# Substitutions in a minibinder against a Magnetococcus anti-sigma-factor antagonist

The starting design is an 88-residue minibinder that rests mainly through its fifth helix on a helical face of the target, an anti-sigma-factor antagonist from Magnetococcus. All structures and binding outcomes here come from computation rather than experiment.

Target sequence: MFELHVEGSSARLQLTGDLTIQQAAELKESCVQAVQSGDSLVLNLSGVTRIDLAGLQILCAMHRALVDEGKSLTLQGEIPKPFKETVHIAGFQGCLSADQTRLWK

Starting design: QNYSFGYFPSAIRKLALDATDEEKEKATNVMANVKSLKDIKKAARELLKIFKNYPKLVKLLRKILKAKSLREVFKLLDKQIDKWFRSQ

Co-folded model of the target and the binder:
């Protein structure tokens, strides 16, 4: 379940459940809408139960698109353990913005 | 160590629109338990047989077969995902 809430110039995207290839189209649509909805985005991943490389790459594409438009991304809530493991395995620690801000730690 | 490799989201997006459920399932099975560059290349060769009539996917798969590292494969996939993400 992907919920986008817009309040003025800021947006909040809540992602819950699976972020795998099976959800790729729905996830992309929600992320594109989030990029277009304001100057700042708060992303909450605490409800994510599974993620694969496709889900991770879509989130990184959203981050790069936000940075390219001069917009900000802030992570809110705890990062699920499966998400951290997928980032490490993929060697994807450098999902960096142009100013070298990392999306994950 | 599951590289379930949704690393073809732009190409998979086109496959999801035109490919049968059986072709999608075969692709998922081919990509299960991919743990190394050798595994990725084996999967790419099998995907070429399944999807030979999809020229953009064939082009990507051939680039993957030429890759010299796992990181190079991920960069190719990131480029495709960026294009797909921005294509609306």
């Amino acid at each position: 379940m992907f919920e986008l809430h817009v309040e003025g110039s800021s947006a909040r995207l809540q992602l819950t459940g699976d972020l795998t290839i099976q959800q790729a189209a729905e996830l992309k649509e929600s992320c594109v809408q989030a990029v277009q909805s304001g100057d700042s985005l708060v992303l909450n991943l605490s409800g994510v139960t599974r993620i694969d490389l496709a889900g991770l790459q879509i989130l990184c594409a959203m981050h790069r698109a936000l940075v390219d438009e001069g917009k900000s991304l802030t992570l809110q809530g705890e990062i699920p353990k499966p998400f951290k493991e997928t980032v490490h395995i993929a060697g994807f620690q450098g999902c960096l913005s142009a100013d070298q801000t990392r999306l994950w730690k | 160590q599951n590289y379930s490799f949704g690393y073809f989201p732009s190409a998979i997006r086109k496959l999801a629109l035109d490919a049968t459920d059986e072709e999608k399932e075969k692709a998922t099975n081919v990509m299960a338990n991919v743990k190394s560059l050798k595994d990725i290349k084996k999967a790419a060769r099998e995907l070429l047989k399944i999807f030979k009539n999809y020229p953009k996917l064939v082009k990507l798969l051939r680039k993957i077969l030429k890759a010299k590292s796992l990181r190079e494969v991920f960069k190719l996939l990131d480029k495709q995902i960026d294009k797909w993400f921005r294509s609306q």

On binder helix 5, I81, W84 and F85 cover a largely nonpolar patch around target I58, and F74 meets target L53 and A90. Binder D78 and D82 form salt bridges with target R64, and R86 with target D68. Near the binder's N terminus, Y3, S4 and Y7 touch target I89, D52 and L53, respectively.

Each trial modifies the template, the best design so far. Residues belong to the binder unless marked as the target's.

## Trial 1

Scoring F to M at position 5 with F to W at position 85 suggests poorer predicted binding. In the template, F5 only grazes target L53, whereas F85 nestles among target K28, C31, V32, I58, A61 and M62. The variant cannot be placed reliably. The larger indole may fit this pocket badly, though the substitutions are not separated.

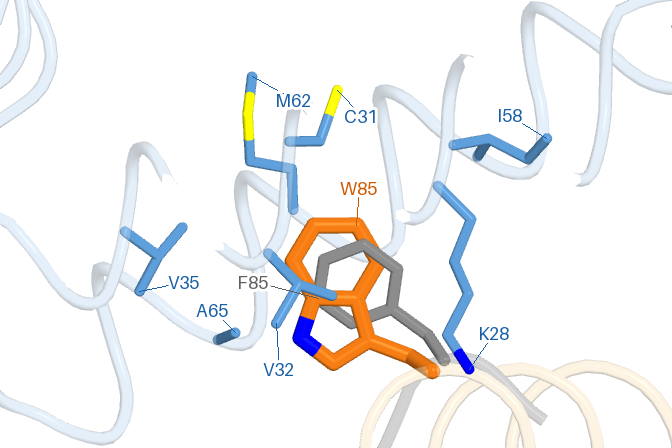
F to W at position 85 near target C31, V32 and M62, with the old side chain gray, the new one orange and target residues blue. Each close-up shows one of several predicted models, with close polar atoms joined by dashes; the discussion ignores those that don't recur across predictions.

## Trial 2

Y to R at position 3 with R to L at position 86 is likely a wash. Loop position 3 gives up target I89, and leucine cannot keep the salt bridge to target D68. The binder shifts, also losing packing against target D52 and F92. These contacts seem dispensable in this template, which is retained.

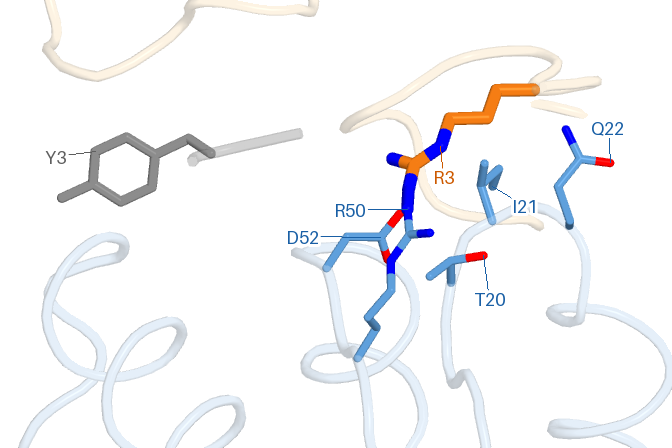
Y to R at position 3 near target I21, R50 and D52, with the old binder overlaid on the new pose.

## Trial 3

Y to L at position 7 with D to E at position 78 is predicted to improve binding greatly. On helix 1, Y7 lies against target L53; L7 instead meets target A54 and Q57, with a backbone hydrogen bond to the latter. E78 keeps the salt bridge to target R64 and packs against that arginine in place of target F92.

The binder shifts, shedding the packing of S4 on target D52 and F85 on target K28. A smaller side chain on helix 1 and a longer acid on helix 5 may let it seat better. Both substitutions enter the template.

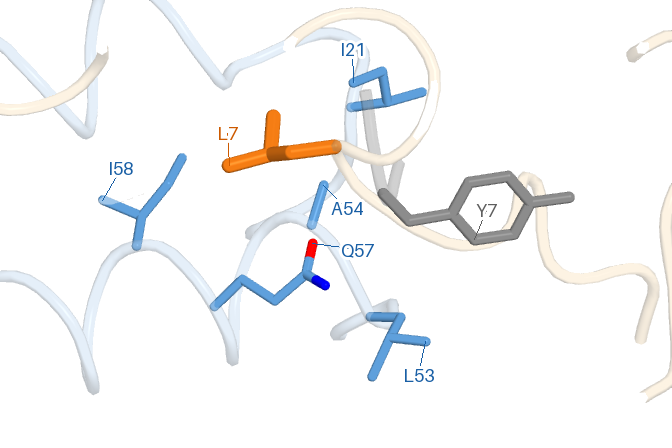
Y to L at position 7 near target L53, A54 and Q57.

## Trial 4

Scoring S to N at position 36 suggests better modelled binding, and N36 is carried forward. Neither residue at this loop position makes lasting contact with the target. Elsewhere, R86 gains packing against target A65, but the contacts do not directly explain the result.

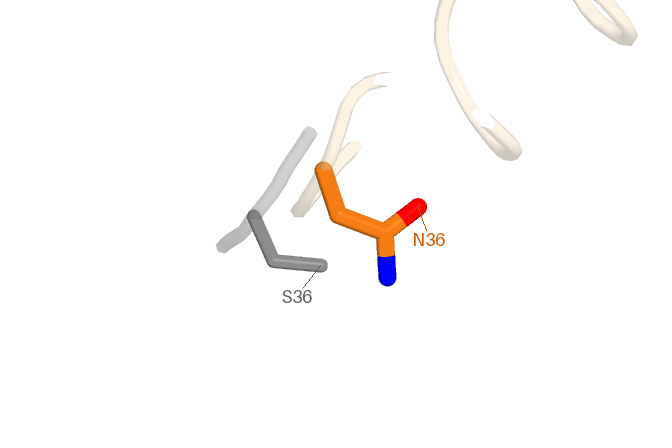
S to N at position 36, with no target residue close enough to draw.

## Trial 5

F to V at position 85 is likely a major setback. The template's phenyl ring contacts target C31, V32, V35, I58, A61 and M62, and without it no dependable pose emerges. Valine is also hydrophobic, but is presumably too short to fill the pocket, and its branching suits a helix less well.

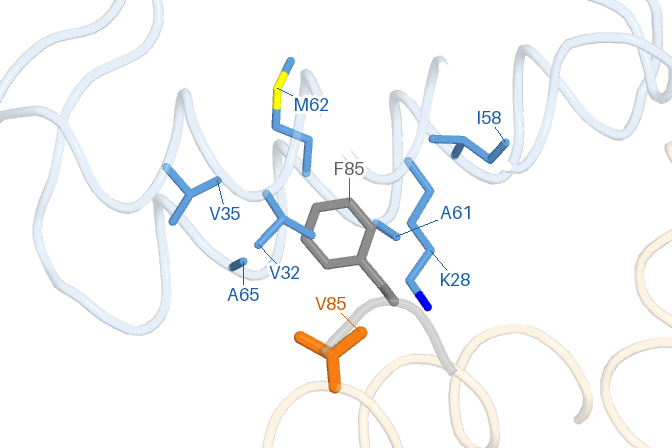
F to V at position 85, overlaid on the earlier pose near target V32, V35 and M62.

## Trial 6

S to A at position 10 with K to I at position 14 is expected to improve binding substantially. Neither original helix 1 residue holds a stable contact. Now A10 sits against target L53 and A54, and I14 against target A54 and I58, suggesting that the pair buries more nonpolar surface.

As the pose adjusts, Q1 reaches target Q93, S4 meets target A90, L7 trades target A54 for target L53, and F74 leaves that leucine. Both substitutions join the template, their separate contributions unknown.

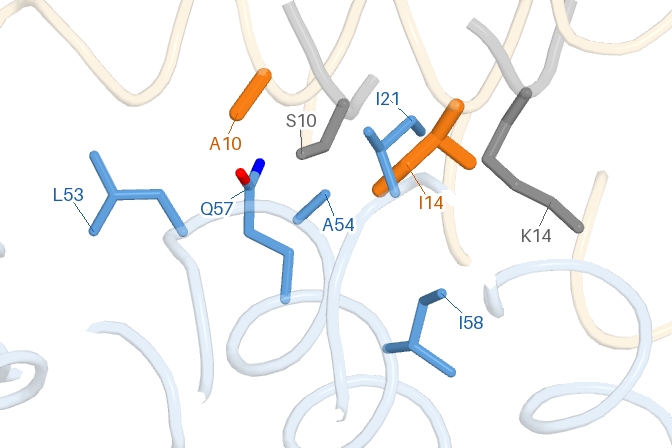
K to I at position 14 and S to A at position 10 near target L53, A54 and I58, with the old binder overlaid on the new pose.

## Trial 7

Scoring D to E at position 82 with F to Y at position 85 suggests much poorer predicted binding. In the template, D82 pairs with target R64, and F85 fills the pocket lined by target C31, V32, V35, A61, M62 and A65. The variant has no convincing placement. Burying a hydroxyl there may be costly, although the longer acid could contribute.

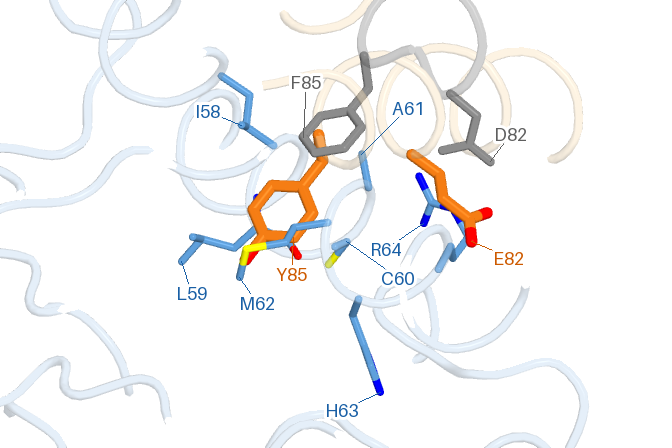
F to Y at position 85 and D to E at position 82, overlaid on the earlier pose near target A61, M62 and R64.

## Trial 8

A to E at position 10 with L to G at position 17 is likely a setback. E10 loses alanine's hold on target L53 and A54, while glycine removes the loop's packing against target I21 and A24. Q1 also leaves target Q93. Reduced nonpolar contact at either site could account for the decline.

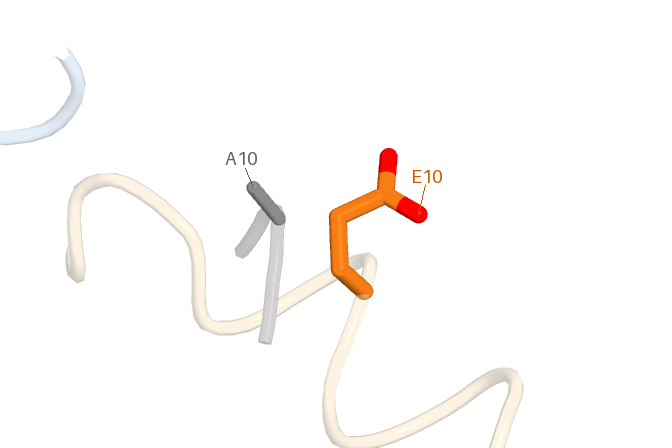
A to E at position 10, with the old binder overlaid on the new pose and no target residue close enough to draw.

## Trial 9

L to D at position 17 with I to R at position 81 is predicted to impair binding severely. The template's L17 covers target I21 and A24, and I81 leans on target Q57. No trustworthy complex is obtained, perhaps because charged groups are costly to shield from water where hydrophobic ones sat.

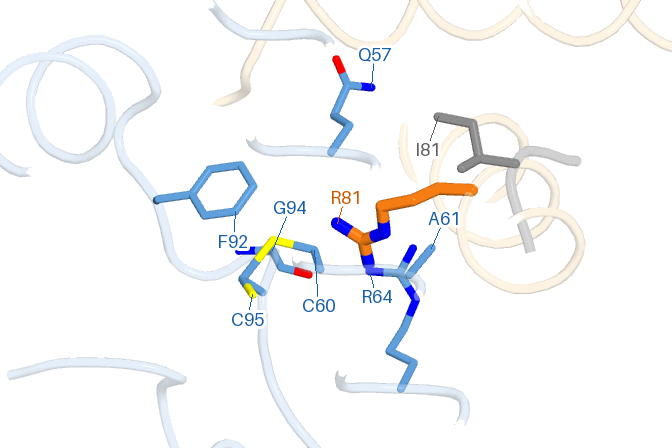
I to R at position 81, overlaid on the earlier pose near target Q57, A61 and R64.

## Trial 10

Scoring S to M at position 4 with R to I at position 13 suggests far poorer modelled binding. S4 packs against target A90 and shares a backbone-to-backbone hydrogen bond with it, whereas M4 scarcely reaches it. I13 preserves arginine's contact with target I21. Elsewhere, Q1, I14 and I81 lose target Q93, I58 and Q57, respectively. A loosened N-terminal loop is a plausible cause, but position 13 cannot be excluded.

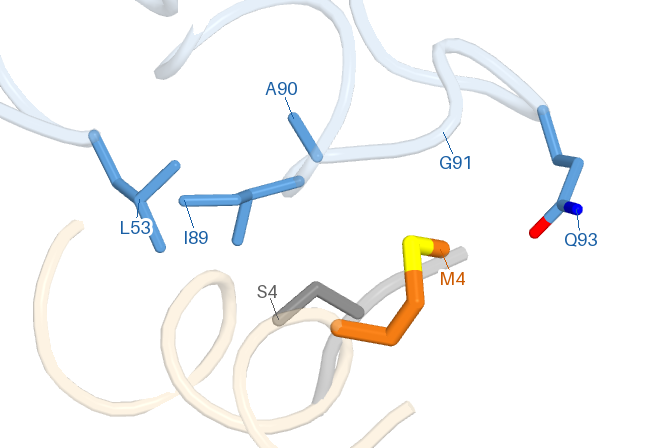
S to M at position 4 near target I89, A90 and G91.

## Trial 11

S to D at position 4 with F to Y at position 85 is likely a large setback. The substitutions alter both the loop contact with target A90 and the ring beside target V32 and M62, leaving the pose uncertain. The new charge, the added hydroxyl or both may be responsible.

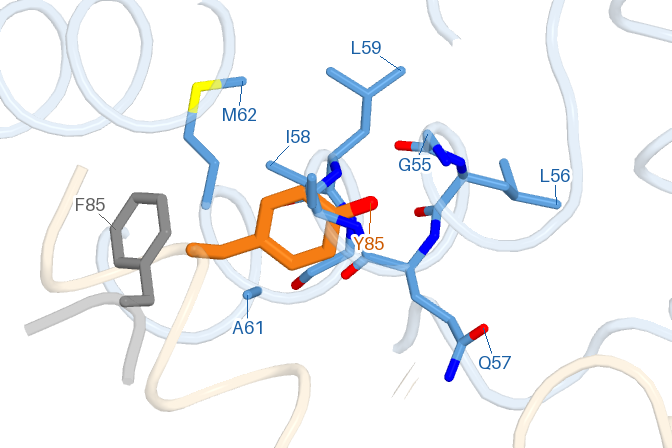
F to Y at position 85, overlaid on the earlier pose near target I58, A61 and M62.

## Trial 12

G to L at position 6 is expected to make little or no difference to binding. Both residues merely brush target L53 from helix 1. Y3 gains a backbone-to-backbone hydrogen bond with target I89, while Q1 and S4 lose packing against target Q93 and A90. These changes may cancel, and the template keeps glycine.

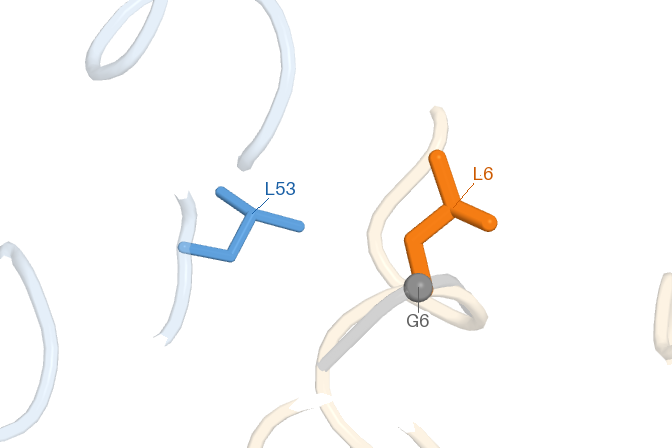
G to L at position 6 near target L53.

## Trial 13

Scoring G to L at position 6 with I to H at position 81 suggests poorer predicted binding. L6 only skims target L53 and I89. H81 keeps target Q57 and adds target I58, and A11 gains a backbone hydrogen bond to target Q57. However, A10 and D82 lose packing against target A54 and R64. Because L6 alone appears neutral, the polar imidazole is the likelier cause, despite its added contact.

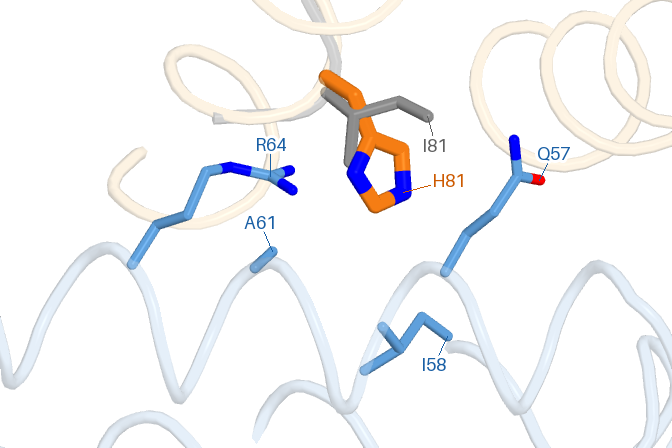
I to H at position 81 near target Q57, I58 and A61.

## Trial 14

A to R at position 10 with E to L at position 78 is likely a severe setback. Arginine may crowd the site where alanine fits against target L53 and A54, and leucine cannot reproduce the salt bridge to target R64. With no reliable pose for the variant, both explanations rest on the template's contacts.

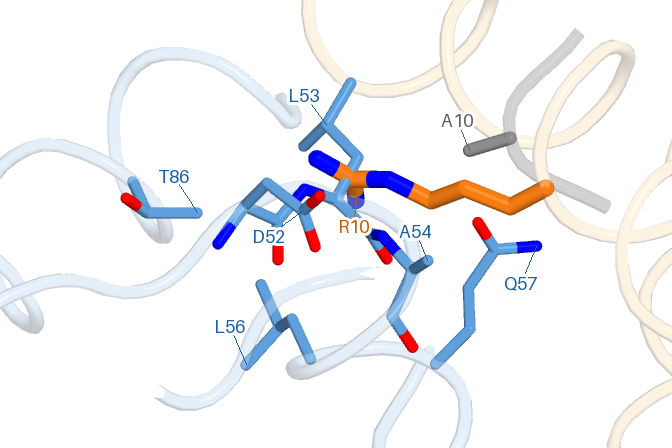
A to R at position 10, overlaid on the earlier pose near target L53, A54 and Q57.

## Trial 15

E to I at position 78 with F to Y at position 85 is predicted to impair binding greatly. The pair removes a charge partner of target R64 and adds a hydroxyl to the ring that occupies the nonpolar pocket. Either could explain why no clear binding mode is found.

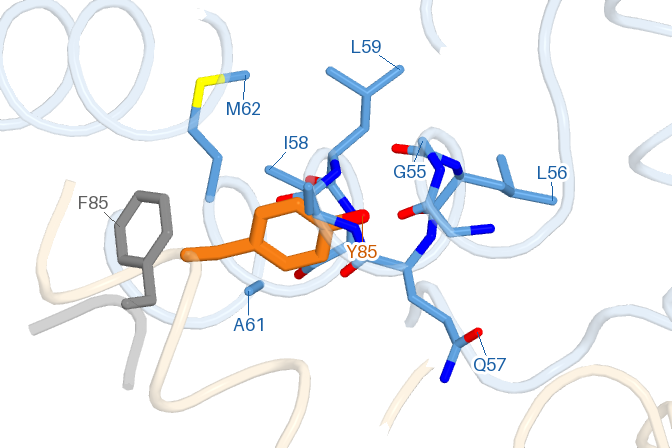
F to Y at position 85, overlaid on the earlier pose near target Q57, I58 and M62.

## Trial 16

Scoring I to A at position 14 with F to Y at position 85 suggests much poorer modelled binding. Alanine is probably too short to replace isoleucine against target A54 and I58, and the pose is unresolved. Every variant carrying Y85 fares similarly, which implicates tyrosine, although it is not tested alone.

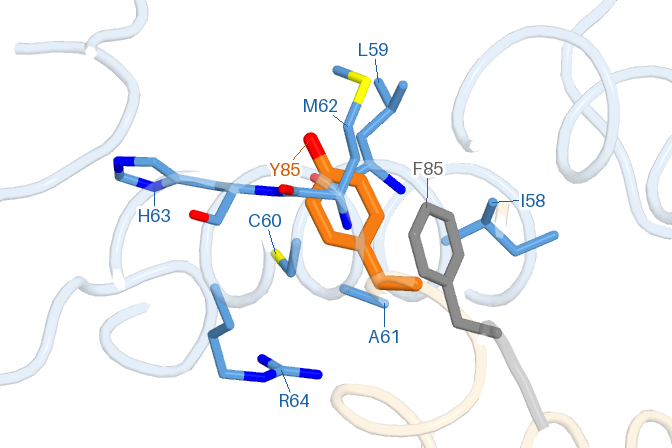
F to Y at position 85, overlaid on the earlier pose near target A61, M62 and H63.

## Trial 17

I to V at position 81 is likely a wash. Isoleucine's packing against target Q57 gives way to glancing contact with target Q57 and A61, and Q1 loses target Q93. The site seems to tolerate a smaller aliphatic side chain, but the template keeps isoleucine.

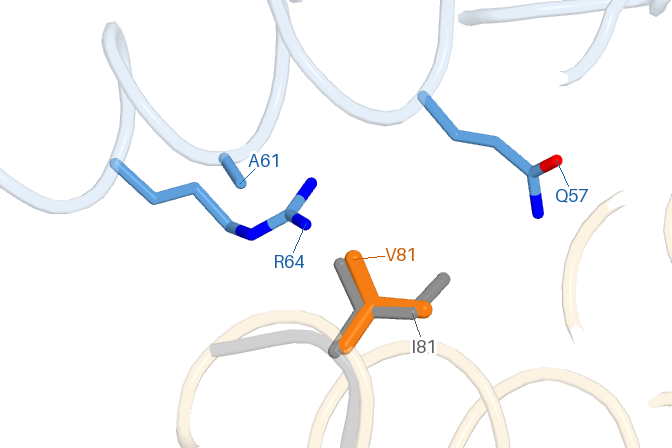
I to V at position 81 near target Q57, A61 and R64.

## The resulting design and what the target favors

The best design is the template from trial 6, predicted to bind far better than the start. It carries the new residues L7, A10, I14, N36 and E78.

Final design: QNYSFGLFPAAIRILALDATDEEKEKATNVMANVKNLKDIKKAARELLKIFKNYPKLVKLLRKILKAKSLREVFKLLEKQIDKWFRSQ

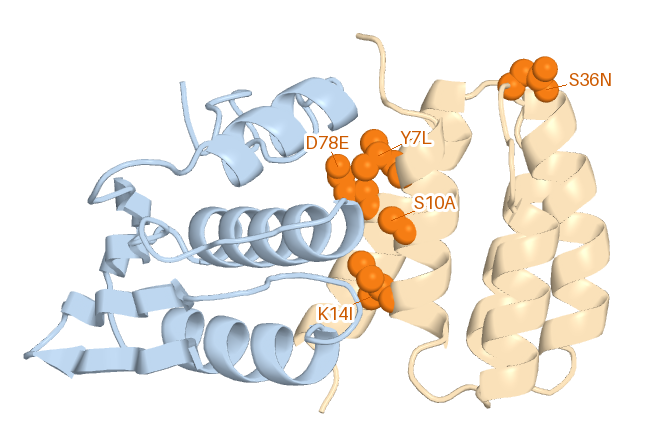
The final complex, with the target pale blue, the binder pale orange and side chains that differ from the start as orange spheres.

The predictions favor nonpolar packing from both helix 5 and helix 1. The clearest preference is for phenylalanine at position 85, in the pocket around target V32 and M62. Beside it, W84 lies against target K28 and I58, and position 81 suits isoleucine or valine. Acids at positions 78 and 82 pair with target R64, while the salt bridge from R86 to target D68 appears dispensable in the starting design.

On helix 1, the favored set is leucine at 7, a small alanine at 10 and a larger isoleucine at 14, covering target L53, A54, Q57 and I58. L17 extends this surface to target I21 and A24, and S4 holds the N-terminal loop against target A90. These preferences come from paired substitutions and are less certain individually. N36 is favored without an evident interface role.

The predictions argue against valine at position 85 and, less directly, against tyrosine or tryptophan there, histidine at 81, methionine or aspartate at 4, loss of the acid at 78, and charged side chains at 10, 17 or 81.